# Side-chain changes in a minibinder against YiaG

The target is the DNA-binding transcriptional regulator YiaG from Alphaproteobacteria, and the sequence used may be a single domain of it.

Target sequence: MTITPYHYTECGLDDVWIEGIELHVDLAGKAVYRIPNFPGLHREIARSIVCDGVGMTGPELRFLRTELGLTQQELGNILHVEALTISRWERGENPIHQNAMTVIRLLAVERLKLEEIGIERISRQSVSDAKSARVVVDGTDPENYRAQRKVA

Starting design, an 85-residue minibinder: GPDPALYEVVEVESDDVDAAFQEVFDRTKEAVERITGGKGLMPPPPPDDSPADQMNILYAKAGRIILEKVTSPDKIVLTAIIRRN

Folding the sequences together gives this model.
Amino acid sequence: MTITPYHYTECGLDDVWIEGIELHVDLAGKAVYRIPNFPGLHREIARSIVCDGVGMTGPELRFLRTELGLTQQELGNILHVEALTISRWERGENPIHQNAMTVIRLLAVERLKLEEIGIERISRQSVSDAKSARVVVDGTDPENYRAQRKVA
Amino acid sequence: GPDPALYEVVEVESDDVDAAFQEVFDRTKEAVERITGGKGLMPPPPPDDSPADQMNILYAKAGRIILEKVTSPDKIVLTAIIRRN
């Protein structure tokens, strides 16, 4: 049997993969995936970025911001920058400020009820050079999605 | 499925991910506005947020949506289940 991971691009991140989800065949004979518990899936992806990530890419910033329900203007108000500054960070036109990474990680921990993590560790992870990694989510138990980062 | 007296269901099927998210967002936003009387749900979308980004913001702000089902890489089915009360 070949297990076929699902390339989960719907979250706006280009290297997130979900393993162990069931492949079904609908009445028309087409292959379908069922991906239940989107809030749990997205919270685990957020946890991976916040707790295990190094630096932060523009798409990762956008993911966390939208998971928090914030527009670019609302995040800009929190960070005391213009919405355009957020937009440029998210599009990769300018580097994300390290203090901004720290603040959004802290917001995510608080509002998304992520694992307890200290501000000193968050600050150390909020470095200027993002370290890209493949995120592989174990989807065999949708009540307990678990992500691991795979370094190339 | 869900009891229609308690829930409104929006289901979209498409082979274009952006189109699917745009349609589920538009219809879900309309439903939430109707259910809540239009109170302060979202400002106009930012210029560079994708339809999926907009749907995430709507989901996070509304507090009454369950988003389920993504079916395959070449066809997507999105189901938003919206609590009426």
């Amino acid at each position: 049997m070949t297990i076929t991971p699902y390339h989960y691009t719907e979250c706006g991140l280009d290297d997130v993969w979900i393993e162990g989800i069931e492949l079904h065949v609908d009445l028309a004979g087409k292959a379908v995936y069922r991906i239940p518990n989107f809030p749990g899936l997205h919270r685990e992806i957020a946890r991976s970025i916040v707790c295990d990530g190094v630096g932060m890419t523009g798409p990762e910033l956008r993911f966390l911001r939208t998971e928090l329900g914030l527009t670019q203007q609302e995040l800009g108000n929190i960070l005391h920058v213009e919405a355009l500054t957020i937009s440029r960070w998210e599009r990769g036109e300018n580097p994300i400020h390290q203090n901004a990474m720290t603040v959004i990680r802290l917001l995510a921990v608080e509002r998304l009820k992520l694992e307890e993590i200290g501000i000193e560790r968050i600050s150390r992870q909020s470095v200027s050079d993002a370290k890209s990694a493949r995120v592989v989510v174990d989807g065999t138990d949708p009540e307990n999605y678990r992500a691991q980062r795979k370094v190339a | 499925g869900p009891d229609p007296a308690l829930y409104e269901v929006v289901e979209v099927e498409s082979d274009d991910v952006d189109a699917a998210f745009q349609e589920v967002f538009d219809r879900t936003k309309e439903a939430v506005e109707r259910i809540t009387g239009g109170k302060g749900l979202m400002p106009p979308p930012p210029p560079d947020d994708s339809p999926a980004d907009q749907m995430n913001i709507l989901y996070a702000k509304a507090g009454r949506i369950i988003l389920e089902k993504v079916t395959s890489p070449d066809k997507i089915v999105l189901t938003a289940i919206i609590r009426r009360n």

Every structure and outcome here comes from computational prediction, and none has been confirmed by experiment.

The binder meets the target along three stretches. An acidic loop pairs D48 with target R62 and R91, and D49 with target R65. Helix 2 lays D53, N56 and I57 against target T66, with Y59 on target P39 and K61 paired with target E74. Strand 2 rests L67 on target F38 and joins the backbone of T71 to that of target Y33.

Each trial changes the parent sequence, meaning the best binder so far, and is compared with it.

## 1. P73L

Binder P73 lies in a loop and makes no lasting contact with the target. With leucine there, predicted affinity is about the same. L73 finds no partner either, which probably explains the indifference. The parent sequence keeps proline.

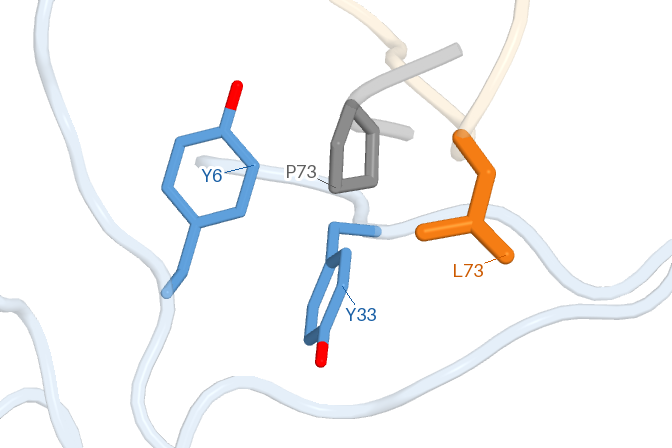
P73L with target Y6 and Y33, showing the old side chain in gray, the new one in orange and target residues in blue. Throughout, dashed lines are the polar contacts of just the one model drawn; the discussion ignores those that don't recur across predictions.

## 2. D49Y

In the binder's acidic loop, D49 forms a salt bridge with target R65 but also sits near the like charge of target E90. The tyrosine variant is predicted to bind more weakly and is set aside. It cannot be placed reliably on the target, suggesting that the salt bridge is worth more than relief from the repulsion.

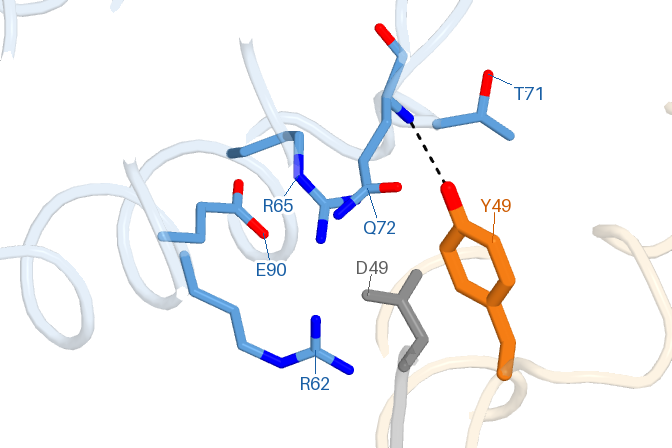
D49Y with target R62, R65, T71, Q72 and E90.

## 3. K61R

K61, on binder helix 2, lies against target G69, hydrogen-bonds to its backbone and pairs with target E74. Arginine is superior by the score, and K61R enters the parent sequence. R61 has the same partners, while binder P46 gains a contact with target T71. The loop may settle differently, but the contacts at position 61 do not explain the gain.

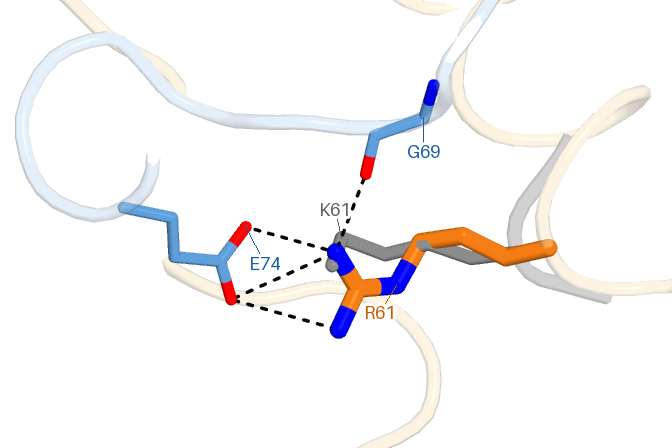
K61R with target G69 and E74.

## 4. I66N

I66, on binder strand 2, has no steady partner on the target. Predicted binding is much stronger with asparagine, and the change is carried forward. N66 only grazes target N37, F38 and P39, but binder Y59 now hydrogen-bonds to target H42 and E67 and leans on the latter. The benefit may be indirect, with the amide letting neighbouring parts of the binder seat better.

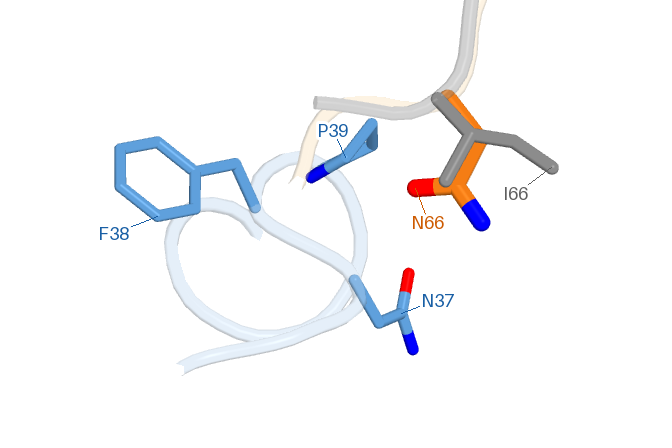
I66N with target N37, F38 and P39.

## 5. N66L/T71F

Both changes fall on binder strand 2, where N66 brushes target N37 to P39, and T71 touches target Y6 and shares a backbone hydrogen bond with target Y33. Predicted affinity is lower, so neither is kept. F71 retains the backbone bond and contacts target Y6, Y33 and I35, whereas L66 loses touch with the target. Giving up asparagine plausibly outweighs the added packing, though the two effects are not separated.

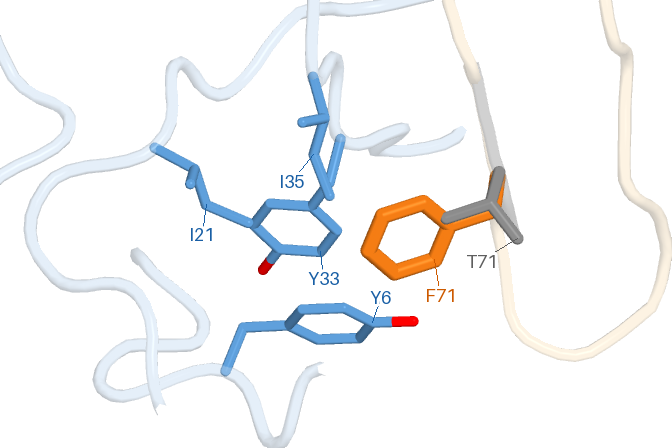
T71F with target Y6, I21, Y33 and I35.

## 6. N56L

N56, on binder helix 2, rests against target T66. Leucine is far inferior by the score, and the parent sequence stands. No dependable arrangement of the complex emerges. The two side chains are similar in size, so the site may need the polarity or flat shape of the amide.

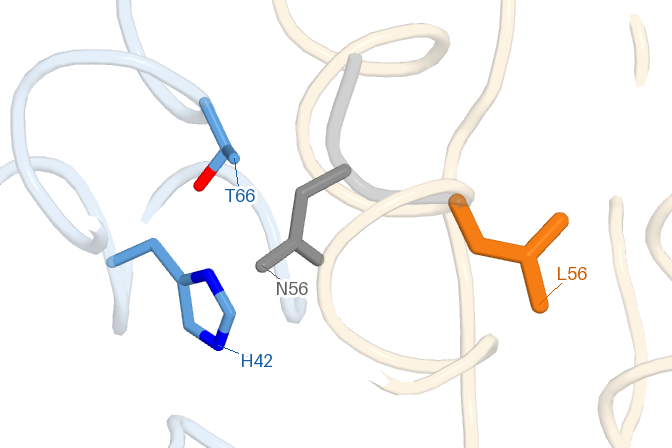
N56L, with the variant laid onto the earlier design's pose, beside target H42 and T66.

## 7. R61Y/L67Y

Binder R61 engages target G69 and E74, while L67 on strand 2 lies against target F38 and makes backbone hydrogen bonds with target N37 and F38. The double change is predicted to bind much more weakly and is dropped. Its position on the target is uncertain. A lost salt bridge or crowding near target F38 could contribute, and neither tyrosine can be blamed alone.

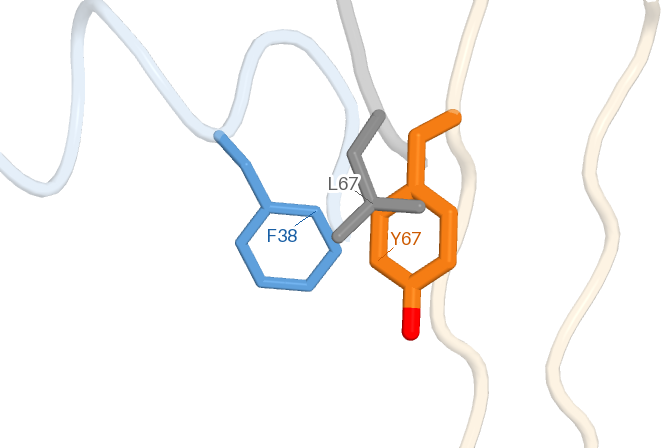
L67Y with target F38.

## 8. R61K/V70L

This trial returns binder R61, the partner of target G69 and E74, to lysine and enlarges V70, which touches target V32 and R34 from strand 2. Predicted binding is weaker, leaving the parent sequence as it is. K61 keeps the same partners, and L70 contacts only target R34. The result agrees with the preference for arginine in trial 3, and losing the contact with target V32 may add to the cost.

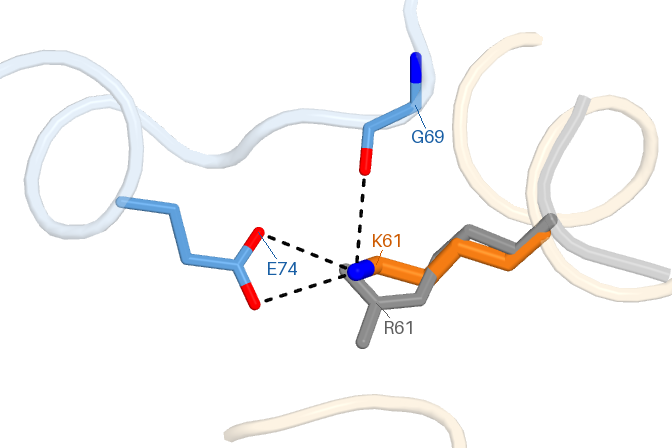
R61K with target G69 and E74.

## 9. D49L/V70F

Binder D49 pairs with target R65 close to target E90, and binder V70 sits on target V32 and R34. With both replaced, predicted affinity is much lower, and the variant is discarded. It has no well-defined binding mode. As in trial 2, removing the loop's carboxylate is a likely cause, although the bulky phenylalanine may also fit poorly.

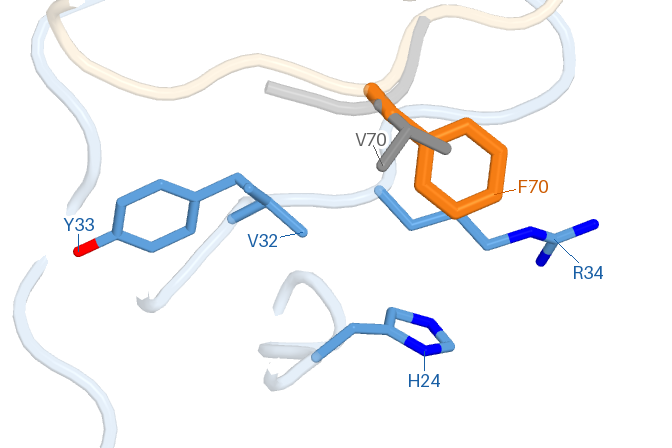
V70F with target H24, V32, Y33 and R34.

## 10. D74L

D74, in the binder loop after strand 2, forms a salt bridge with target K30. Predicted binding is much weaker with leucine, so aspartate stays. The complex is no longer modelled with confidence. The charge pair, which leucine cannot make, may fasten this end of the paired strands.

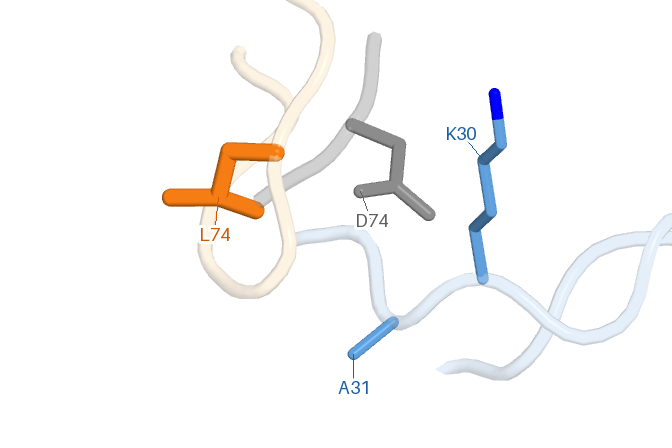
D74L with target K30 and A31.

## 11. D53S/N66S

On binder helix 2, D53 pairs with target R62 and rests on target T66, while binder N66 lightly touches target N37 to P39. The two serines are inferior by the score and are not retained. S53 makes only glancing contact with target R62 and T66, and S66 has no steady contact. Serine may be too short at either site, and at 53 it also removes a charge.

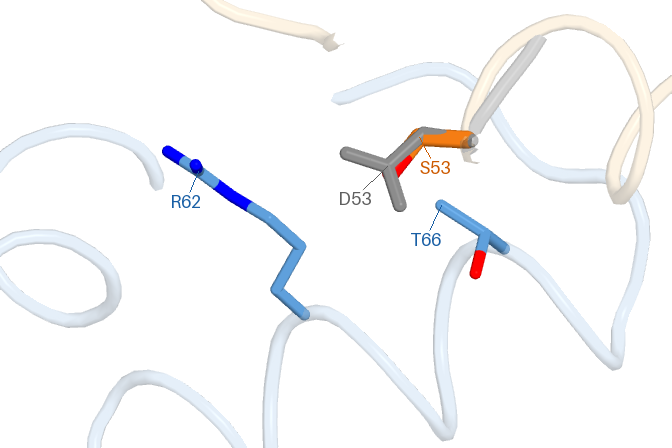
D53S with target R62 and T66.

## 12. F21N

F21 reaches from binder helix 1 to lie against target E10. Predicted affinity is lower with asparagine, and the parent sequence keeps phenylalanine. N21 makes no lasting contact, probably because it cannot span the gap that the ring fills.

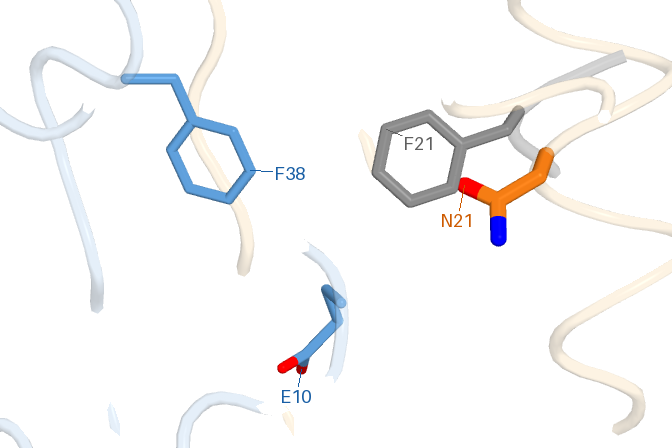
F21N with target E10 and F38.

## 13. I57E

I57, on binder helix 2, sits against target T66 and G69. The glutamate variant is predicted to bind far more weakly and is not taken forward. Its placement on the target is unreliable. A likely reason is that a close-fitting nonpolar side chain gives way to a charge that is costly to bury.

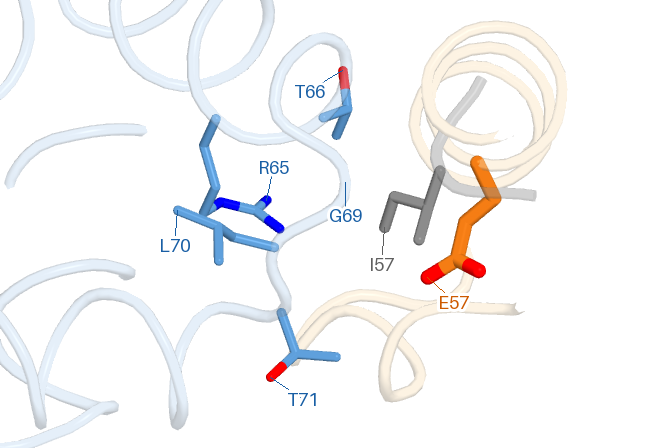
I57E, with the variant laid onto the earlier design's pose, beside target R65, T66, G69, L70 and T71.

## 14. K69M

K69, on binder strand 2, hydrogen-bonds to target Y6, forms a salt bridge with target E10 and lies along target E10 and F38. Its backbone pairs with target I35. Methionine gives higher predicted affinity and joins the parent sequence. M69 keeps the backbone bond and nestles among target Y6, Y8, E10 and F38. This largely aromatic pocket seems to suit a flexible nonpolar chain well enough to offset the lost polar bonds.

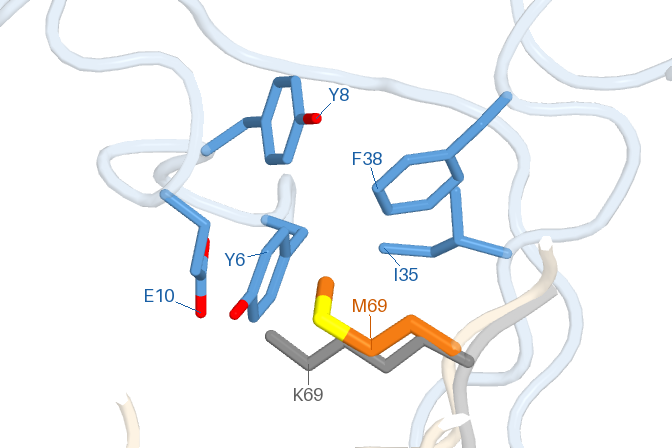
K69M with target Y6, Y8, E10, I35 and F38.

## 15. P46D/Y59M

In the binder's acidic loop, P46 touches target T71 and Q72. On helix 2, Y59 contacts target P39 and E67 and hydrogen-bonds to target H42 and E67. The variant is predicted to bind more tightly, and both changes are kept.

D46 preserves the proline's contacts, adding a salt bridge with target R65 and a hydrogen bond to the backbone of target Q72. M59 retains only the contact with target P39. The new loop bonds offer a plausible explanation, but neither change is tested alone.

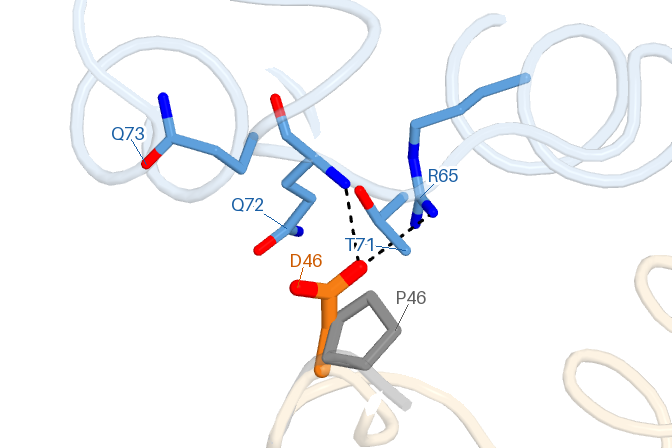
P46D with target R65, T71, Q72 and Q73.

## 16. I57N/L67W

Binder I57 rests on target T66 and G69, and binder L67 meets target F38 through both side chain and backbone. The pair of changes is far inferior by the score and is dropped. N57 loses steady contact, while W67 lies on target F38 and P39 and makes a backbone bond with target N37.

The binder also shifts. Its F21 moves from target E10 to F38, its V17 reaches target E10 and its D18 pairs with target R62. Meanwhile binder P43 leaves target T71, and binder D46 loses its salt bridge with target R65. Weaker helix packing, the larger ring or both may drive this rearrangement.

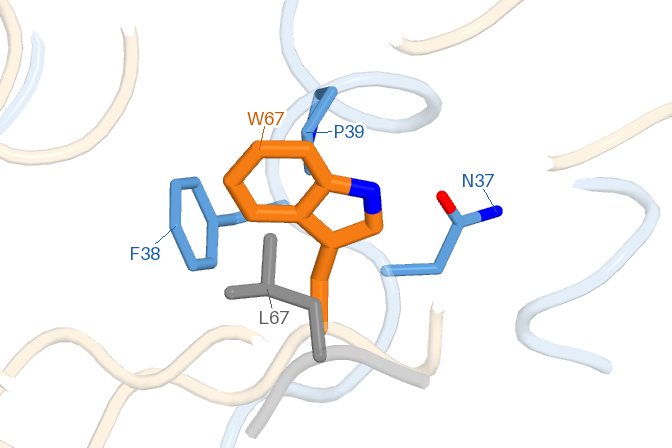
L67W, with the old binder laid onto the new pose, beside target N37, F38 and P39.

## 17. D48F/R61E

Binder D48 forms salt bridges with target R62 and R91 and hydrogen bonds with target Q72 and S87, and its backbone also bonds to target R62. Binder R61 engages target G69 and E74. Predicted binding is essentially unchanged, and the parent sequence is retained. F48 simply lies against target R91, and E61 sits near the like charge of target E74. The contacts do not explain why losing so much polar bonding costs so little.

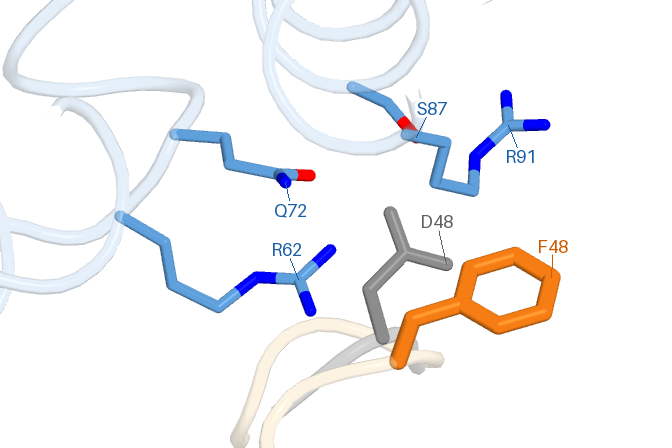
D48F with target R62, Q72, S87 and R91.

## The best design and what the target favors

The best design is the variant from trial 15, which carries P46D/Y59M/K61R/I66N/K69M. It is far superior to the start by the score, and its interface is predicted with confidence.

Final sequence: GPDPALYEVVEVESDDVDAAFQEVFDRTKEAVERITGGKGLMPPPDPDDSPADQMNILMARAGRINLEMVTSPDKIVLTAIIRRN

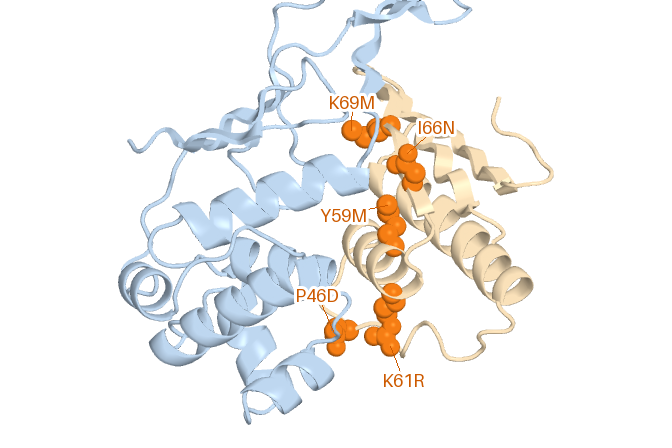
The whole final complex, with the target in pale blue, the binder in pale orange and side chains that differ from the start as orange spheres.

The predictions favor acidic binder residues facing the target's basic ones: D49 at target R65, D74 at target K30 and, less certainly, D53 near target R62. Binder D46 also reaches target R65, though its benefit is seen only together with M59. Binder D48 is richly connected, yet can be replaced without clear cost when R61E accompanies the change.

On binder helix 2, they favor an amide at 56 and a nonpolar side chain at 57, both against target T66. Arginine is preferred to lysine at 61, although trial 17 suggests that a positive charge there is not always needed.

Along binder strand 2, the favored design pairs its backbone with the target's, places methionine at 69 among target Y6, Y8 and F38, and has asparagine at 66, the change with the largest predicted gain. On helix 1, phenylalanine is preferred to asparagine at 21.

The predictions argue against uncharged, bulkier replacements for binder D49 or D74, leucine at 56 and glutamate at 57. Asparagine at 57, large aromatic rings at 67 and bigger side chains at 70 also look unfavorable, but that evidence comes only from paired changes.